Side-chain substitutions in a minibinder against putative phosphoesterase ERL59_10815

The target is the putative phosphoesterase ERL59_10815 from Bacillales.

Target sequence: MNFGIVVFPSKEIQDFSNSHRMRYDPHYKLLPPHITIKKLESFDEQKMDEIVAHLEDVTSNLSPFEITFNRVSNFFPLSNVIYLALEETNKITTLYESINTGILREVQPQFPFTPHLTIGQNLNEDEMFDIFANLKTYNIHYRMKVDRIHMLYQLENEVWTAYQSFVLKDKY

Starting minibinder sequence: MTVVEEAEAVLKEVKEWAKGEYSSEETRKFFRKIMKKEHKLYKKLIAEKAPNEEQFETFAVWFETNDVKRR

All structures and changes in binding described here are computational predictions, not measurements.

As long as it carries Phe63Tyr, the binder is predicted to underperform the starting sequence, which remains the working design. Both rings, on binder helix 3, rest against target Phe75, Leu78, Pro112 and Thr114. The added hydroxyl may be poorly accommodated in this largely nonpolar patch. The mutant also loses a salt bridge from binder Arg28 to target Asp130.

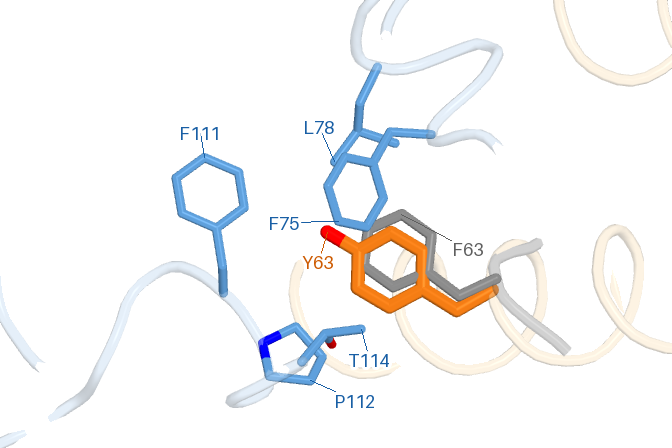
Phe63Tyr, with the old side chain in gray, the new one in orange, and target Phe75, Leu78, Phe111, Pro112 and Thr114 in blue. Throughout, dashed lines are the polar contacts of just the one model drawn; the text goes by what most predictions agree on, which may be fewer bonds.

In a word, the predicted effect of Lys69Tyr is neutral, and it is not retained. The helix 3 lysine lies against target Phe132 and Lys136, whereas tyrosine touches only Phe132. New contacts elsewhere, from binder Phe31 to target Phe129 and from binder Asn52 to target Gln108 and Gln110, bring no clear net benefit.

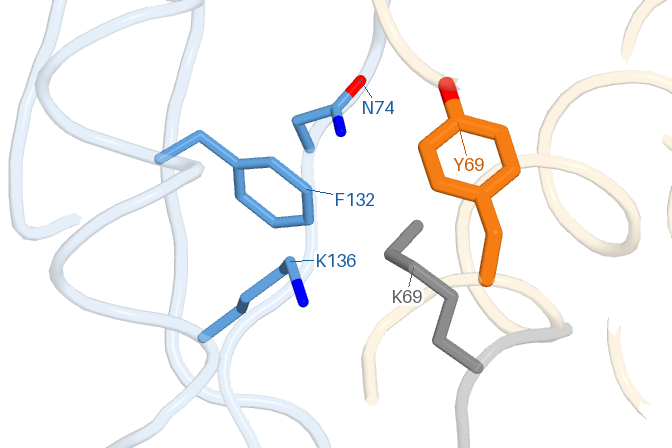
Lys69Tyr beside target Asn74, Phe132 and Lys136.

The binding outlook for Arg28Glu + Arg71Leu is strongly negative in the model, and the pair is discarded. Binder Arg28, on helix 2, pairs with target Asp130 and touches Ala133, while the binder's terminal Arg71 has no stable partner. Glutamate could be repelled by that aspartate, but the mutant cannot be placed reliably on the target, and neither substitution is tested alone.

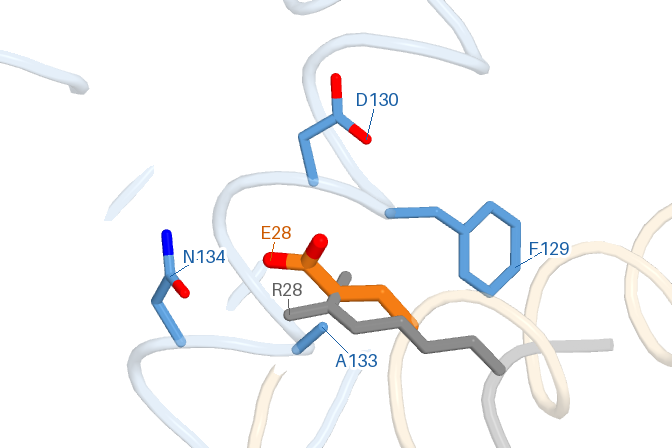
Arg28Glu with target Phe129, Asp130, Ala133 and Asn134.

With Trp62Ile included, the binder is expected to outbind the working design by a wide margin, and this mutant takes its place. Both side chains reach from helix 3 to target Pro77, so the local contact does not explain the gain. The smaller residue may let the binder settle more comfortably: its Phe31 now meets target Phe129 and its Asn52 engages target Gln108 and Gln110, although its Arg28 leaves target Ala133. The same new contacts appear with the neutral Lys69Tyr, however, so they are unlikely to be the whole cause.

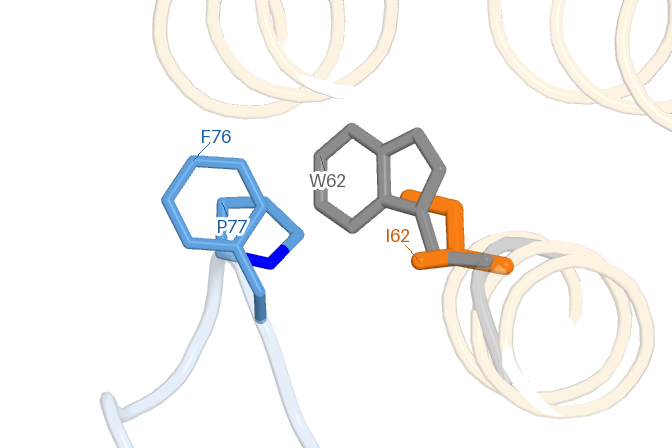
Trp62Ile next to target Phe76 and Pro77.

Put briefly, the prediction for Phe63Pro + Asn66Tyr + Lys69Met is much worse, and the working design stands. Binder Phe63 normally covers target Phe75, Leu78 and Pro112, while binder Asn66 hydrogen-bonds to the side chain of target Asn74 and the backbone of Asn74 and Phe76. Binder Lys69 only grazes target Asn70. The mutant has no dependable bound arrangement. Proline probably distorts helix 3, and tyrosine is unlikely to reproduce the compact amide's bonds, but their effects cannot be separated.

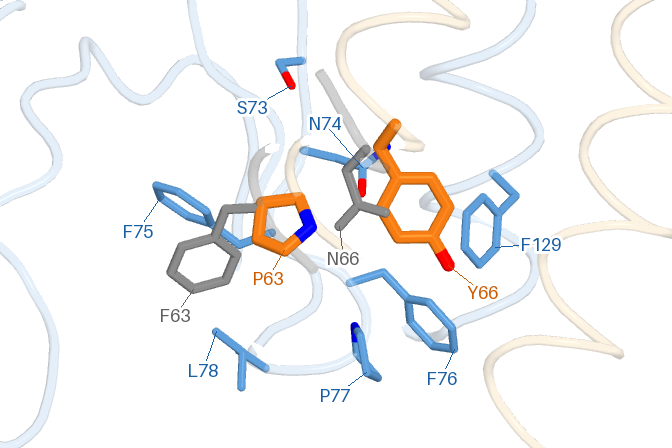
Asn66Tyr and Phe63Pro along target residues Ser73 to Leu78.

For Glu38Arg + Asp67Ala, the computed outlook is very poor, and neither substitution is kept. In the working design, Glu38 lies against target Phe76 and Pro77, and Asp67 forms a salt bridge with target Arg71 and a hydrogen bond with target Ser73. An alanine side chain can make neither bond, which may contribute, though the mutant's placement is too uncertain to confirm this.

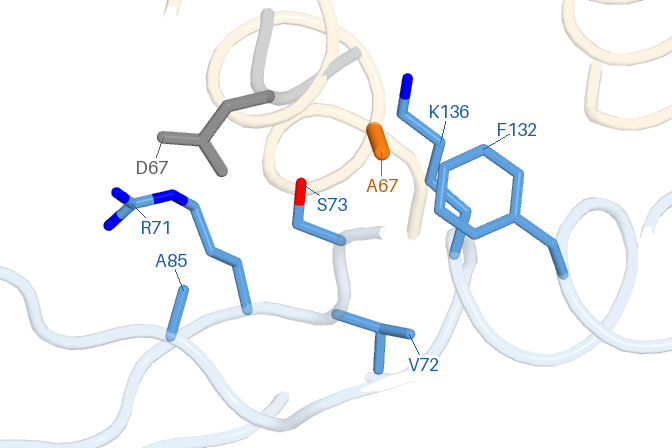
Asp67Ala, overlaid on the earlier design's pose, near target Arg71, Val72 and Ser73.

A binder carrying Arg28Lys + Phe56Ile + Phe59Ser is predicted to track the working design closely, and does not replace it. Binder Phe56 contacts the target loop from Pro109 to Pro112, but isoleucine finds no lasting partner. Binder position 59 exchanges target Leu78 and Phe111 for Pro77, and position 28 exchanges target Phe129 and the Asp130 salt bridge for Ala133 and Asn134. The binder shifts, bringing its Ser24 and Thr27 against target Thr137. This repositioning may offset the loss of both rings, so the result need not mean that they contribute nothing.

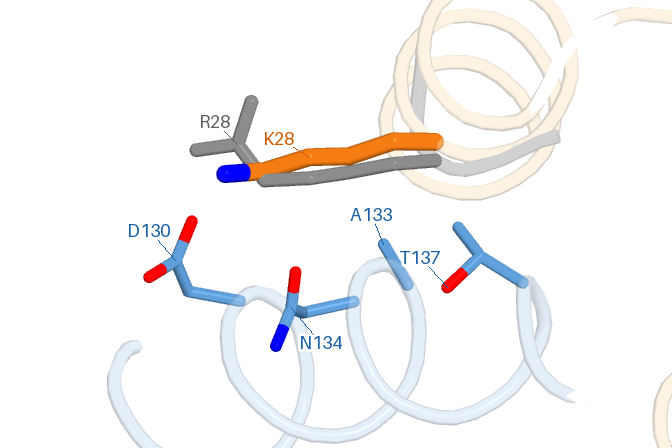
Arg28Lys, with the old binder overlaid on the new pose, near target Asp130, Ala133, Asn134 and Thr137.

The short verdict on Met35Phe + Lys69Met is much better predicted binding, and this mutant becomes the working design. On helix 2, Met35 touches target Phe76 and Phe129; phenylalanine keeps both and adds Met128 and Phe132. Binder Met69 also reaches target Phe132, where lysine had only brushed Asn70, and binder Phe31 and Arg70 join it there. A rigid nonpolar ring plausibly fills this aromatic patch better than a slender methionine, although the gain belongs to the two substitutions together.

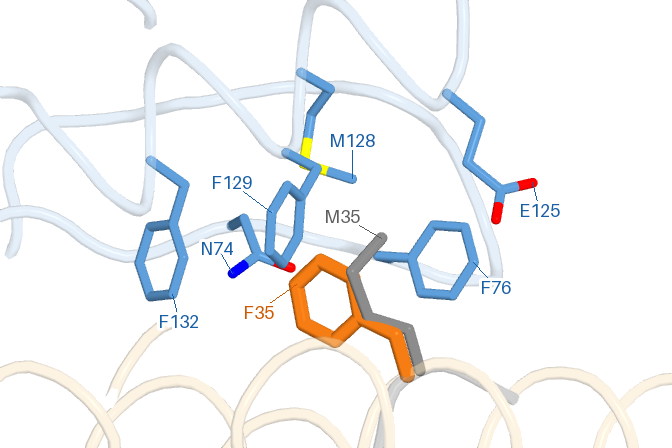
Met35Phe among target Phe76, Met128, Phe129 and Phe132.

The modelled outlook for Phe35Ser is sharply negative, so phenylalanine stays. Serine still touches target Phe76 and Phe129 and gains a hydrogen bond to Glu125, but it no longer reaches Met128 or Phe132. Binder Met69 also loses target Phe132. This single substitution isolates position 35 and suggests that a polar bond cannot repay the loss of buried hydrophobic surface.

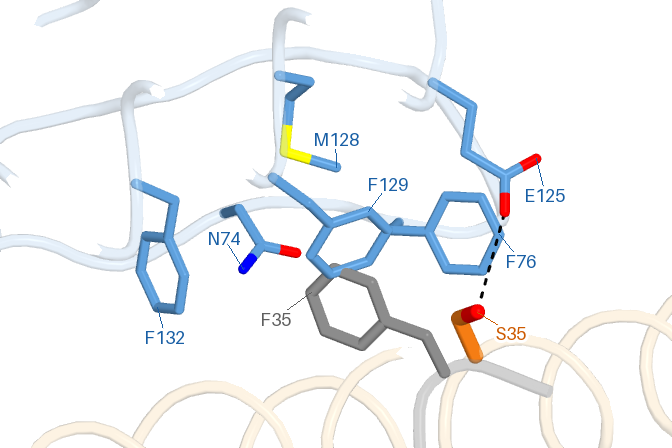
Phe35Ser with target Phe76, Glu125, Met128, Phe129 and Phe132.

As long as Arg32Met is present, the binder is expected to fall short of the working design, and arginine is retained. Both side chains extend from helix 2 onto target Phe129, but only arginine can form the salt bridge with target Asp126. Binder Phe31 also parts from target Phe129, and binder Phe35 from target Met128. The charge pair may therefore help to hold the neighbouring rings in place.

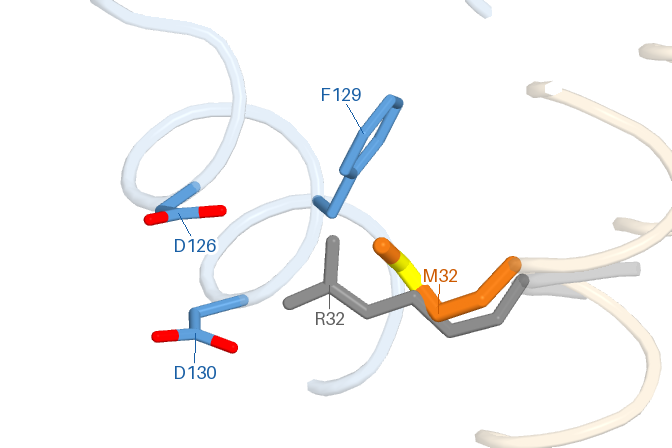
Arg32Met beside target Asp126, Phe129 and Asp130.

Summed up, Arg32Ile + Phe35Glu + Ala60Tyr is far worse in the prediction and is set aside. No trustworthy complex emerges, so any explanation rests on the former contacts. Isoleucine cannot pair with target Asp126, glutamate would bring charge into the hydrophobic patch around target Phe129, and tyrosine might crowd target Pro112, which binder Ala60 already touches. The first two inferences agree with the single mutants at those positions.

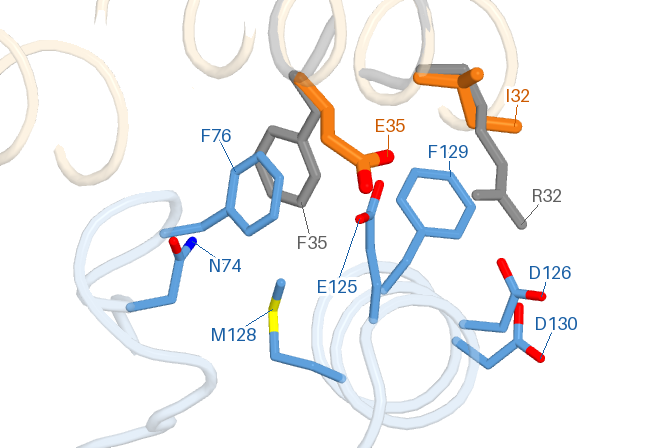
Phe35Glu and Arg32Ile, overlaid on the earlier design's pose, near target Phe76, Glu125, Asp126 and Phe129.

Predicted binding prospects for Tyr42Trp + Asp67Met are much poorer, leaving the working design unchanged. Binder Tyr42 rests on target Pro77, where a larger ring may fit badly, and methionine cannot replace the salt bridge from binder Asp67 to target Arg71. As with the earlier mutant lacking Asp67, the bound position is uncertain. This points to a role for the acid, although a second substitution accompanies its loss in each case.

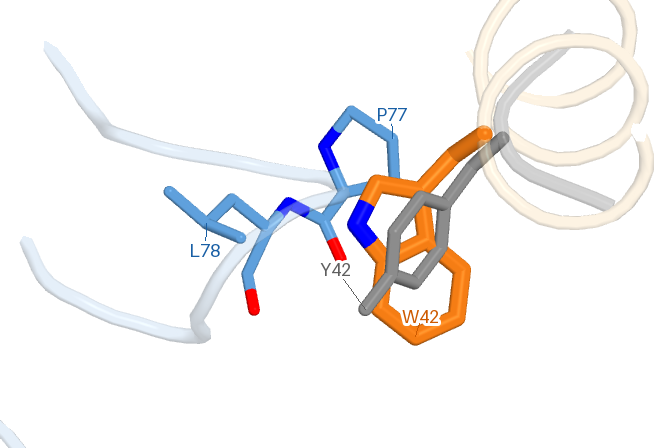
Tyr42Trp, overlaid on the earlier design's pose, beside target Pro77 and Leu78.

With Gln55Lys + Arg70Trp in place, the binder is predicted to fall far behind the working design, and the pair is dropped. Binder Lys55 keeps a hydrogen bond to target Gln110 but loses the packing there. Binder Arg70 hydrogen-bonds to target Thr137 and to the backbone of Phe132, Ala133 and Leu135, near the end of a target helix. Tryptophan gives up these bonds and simply lies against target Arg71, Val72, Phe132, Leu135 and Lys136. Leaving that backbone without its partner may be costly, though the effect is not isolated.

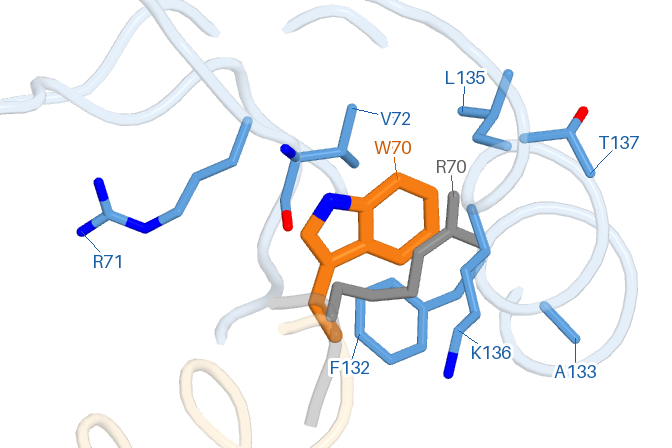
Arg70Trp among target Arg71, Val72, Phe132, Leu135 and Lys136.

In a word, the computed binding of His39Lys + Thr58Trp + Arg70His is better, and all three substitutions enter the working design. Binder Lys39 keeps histidine's contact with target Phe76 and adds a salt bridge to Glu125. Binder Trp58 reaches target Pro77, whereas threonine had no consistent contact. Binder His70 covers much the same surface as tryptophan did, but also hydrogen-bonds to the backbone of target Val72 and Phe132. Any of these changes could help, and together they apparently outweigh the contacts lost between binder Asn52 and Gln55 and the target loop around Gln110.

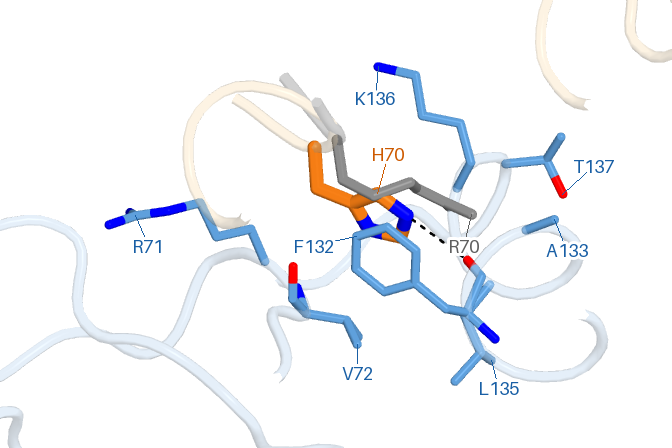
Arg70His among target Val72, Phe132, Leu135 and Lys136.

The binding outlook for Phe63Arg + Asn66Ala is predicted to be strongly negative, and the mutant is not adopted. Binder Arg63 retains target Phe75 and bonds to the Asn74 backbone, but abandons Leu78 and Pro112. Binder Ala66 only skims the surface, losing the hydrogen bonds to target Asn74 and Phe76. A hydrophobic anchor and a polar one thus seem to be weakened together, and a new salt bridge from binder Arg32 to target Asp130 does not compensate.

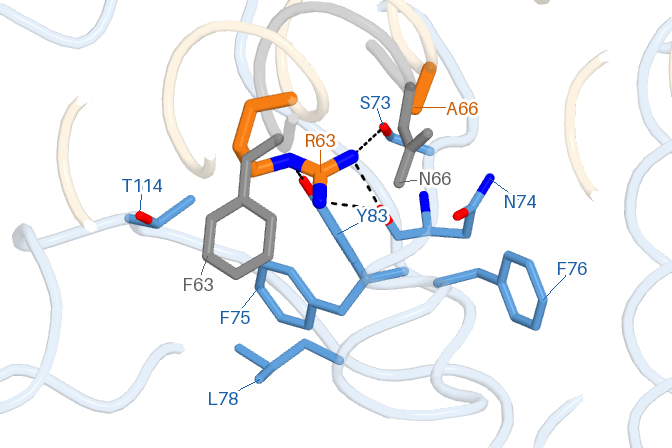
Phe63Arg and Asn66Ala with target Asn74, Phe75, Phe76 and Leu78.

The best design overall carries Met35Phe + His39Lys + Thr58Trp + Trp62Ile + Lys69Met + Arg70His. Its interface is modelled with confidence, and it is predicted to bind far better than the starting design.

Final sequence: MTVVEEAEAVLKEVKEWAKGEYSSEETRKFFRKIFKKEKKLYKKLIAEKAPNEEQFEWFAVIFETNDVMHR

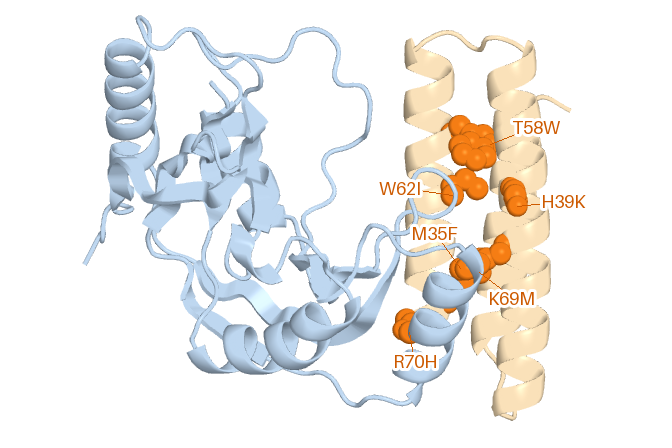
The final complex, with the target in pale blue, the binder in pale orange and the side chains that differ from the start as orange spheres.

The predictions favor a binder whose helices 2 and 3 cover the target's hydrophobic patches and border them with matched polar groups. On helix 2, they favor phenylalanine at position 35, against target Phe76, Met128, Phe129 and Phe132, with binder Phe31 alongside. Positive side chains at binder positions 28, 32 and 39 complement target Asp130, Asp126 and Glu125, respectively, and the evidence is most direct for Arg32.

On helix 3, the predictions favor isoleucine over tryptophan at position 62, and phenylalanine at 63 against target Phe75, Leu78 and Pro112. Combined mutants give more tentative support to Asn66 and His70 for bonding to the target backbone, Asp67 for pairing with target Arg71, Trp58 for covering target Pro77 and Met69 for covering target Phe132. The choices to avoid, by these predictions, are small polar or charged residues at binder position 35, added polarity or proline at 63, loss of the complementary charges, and side chains at 66 or 70 that give up hydrogen bonds to the target backbone.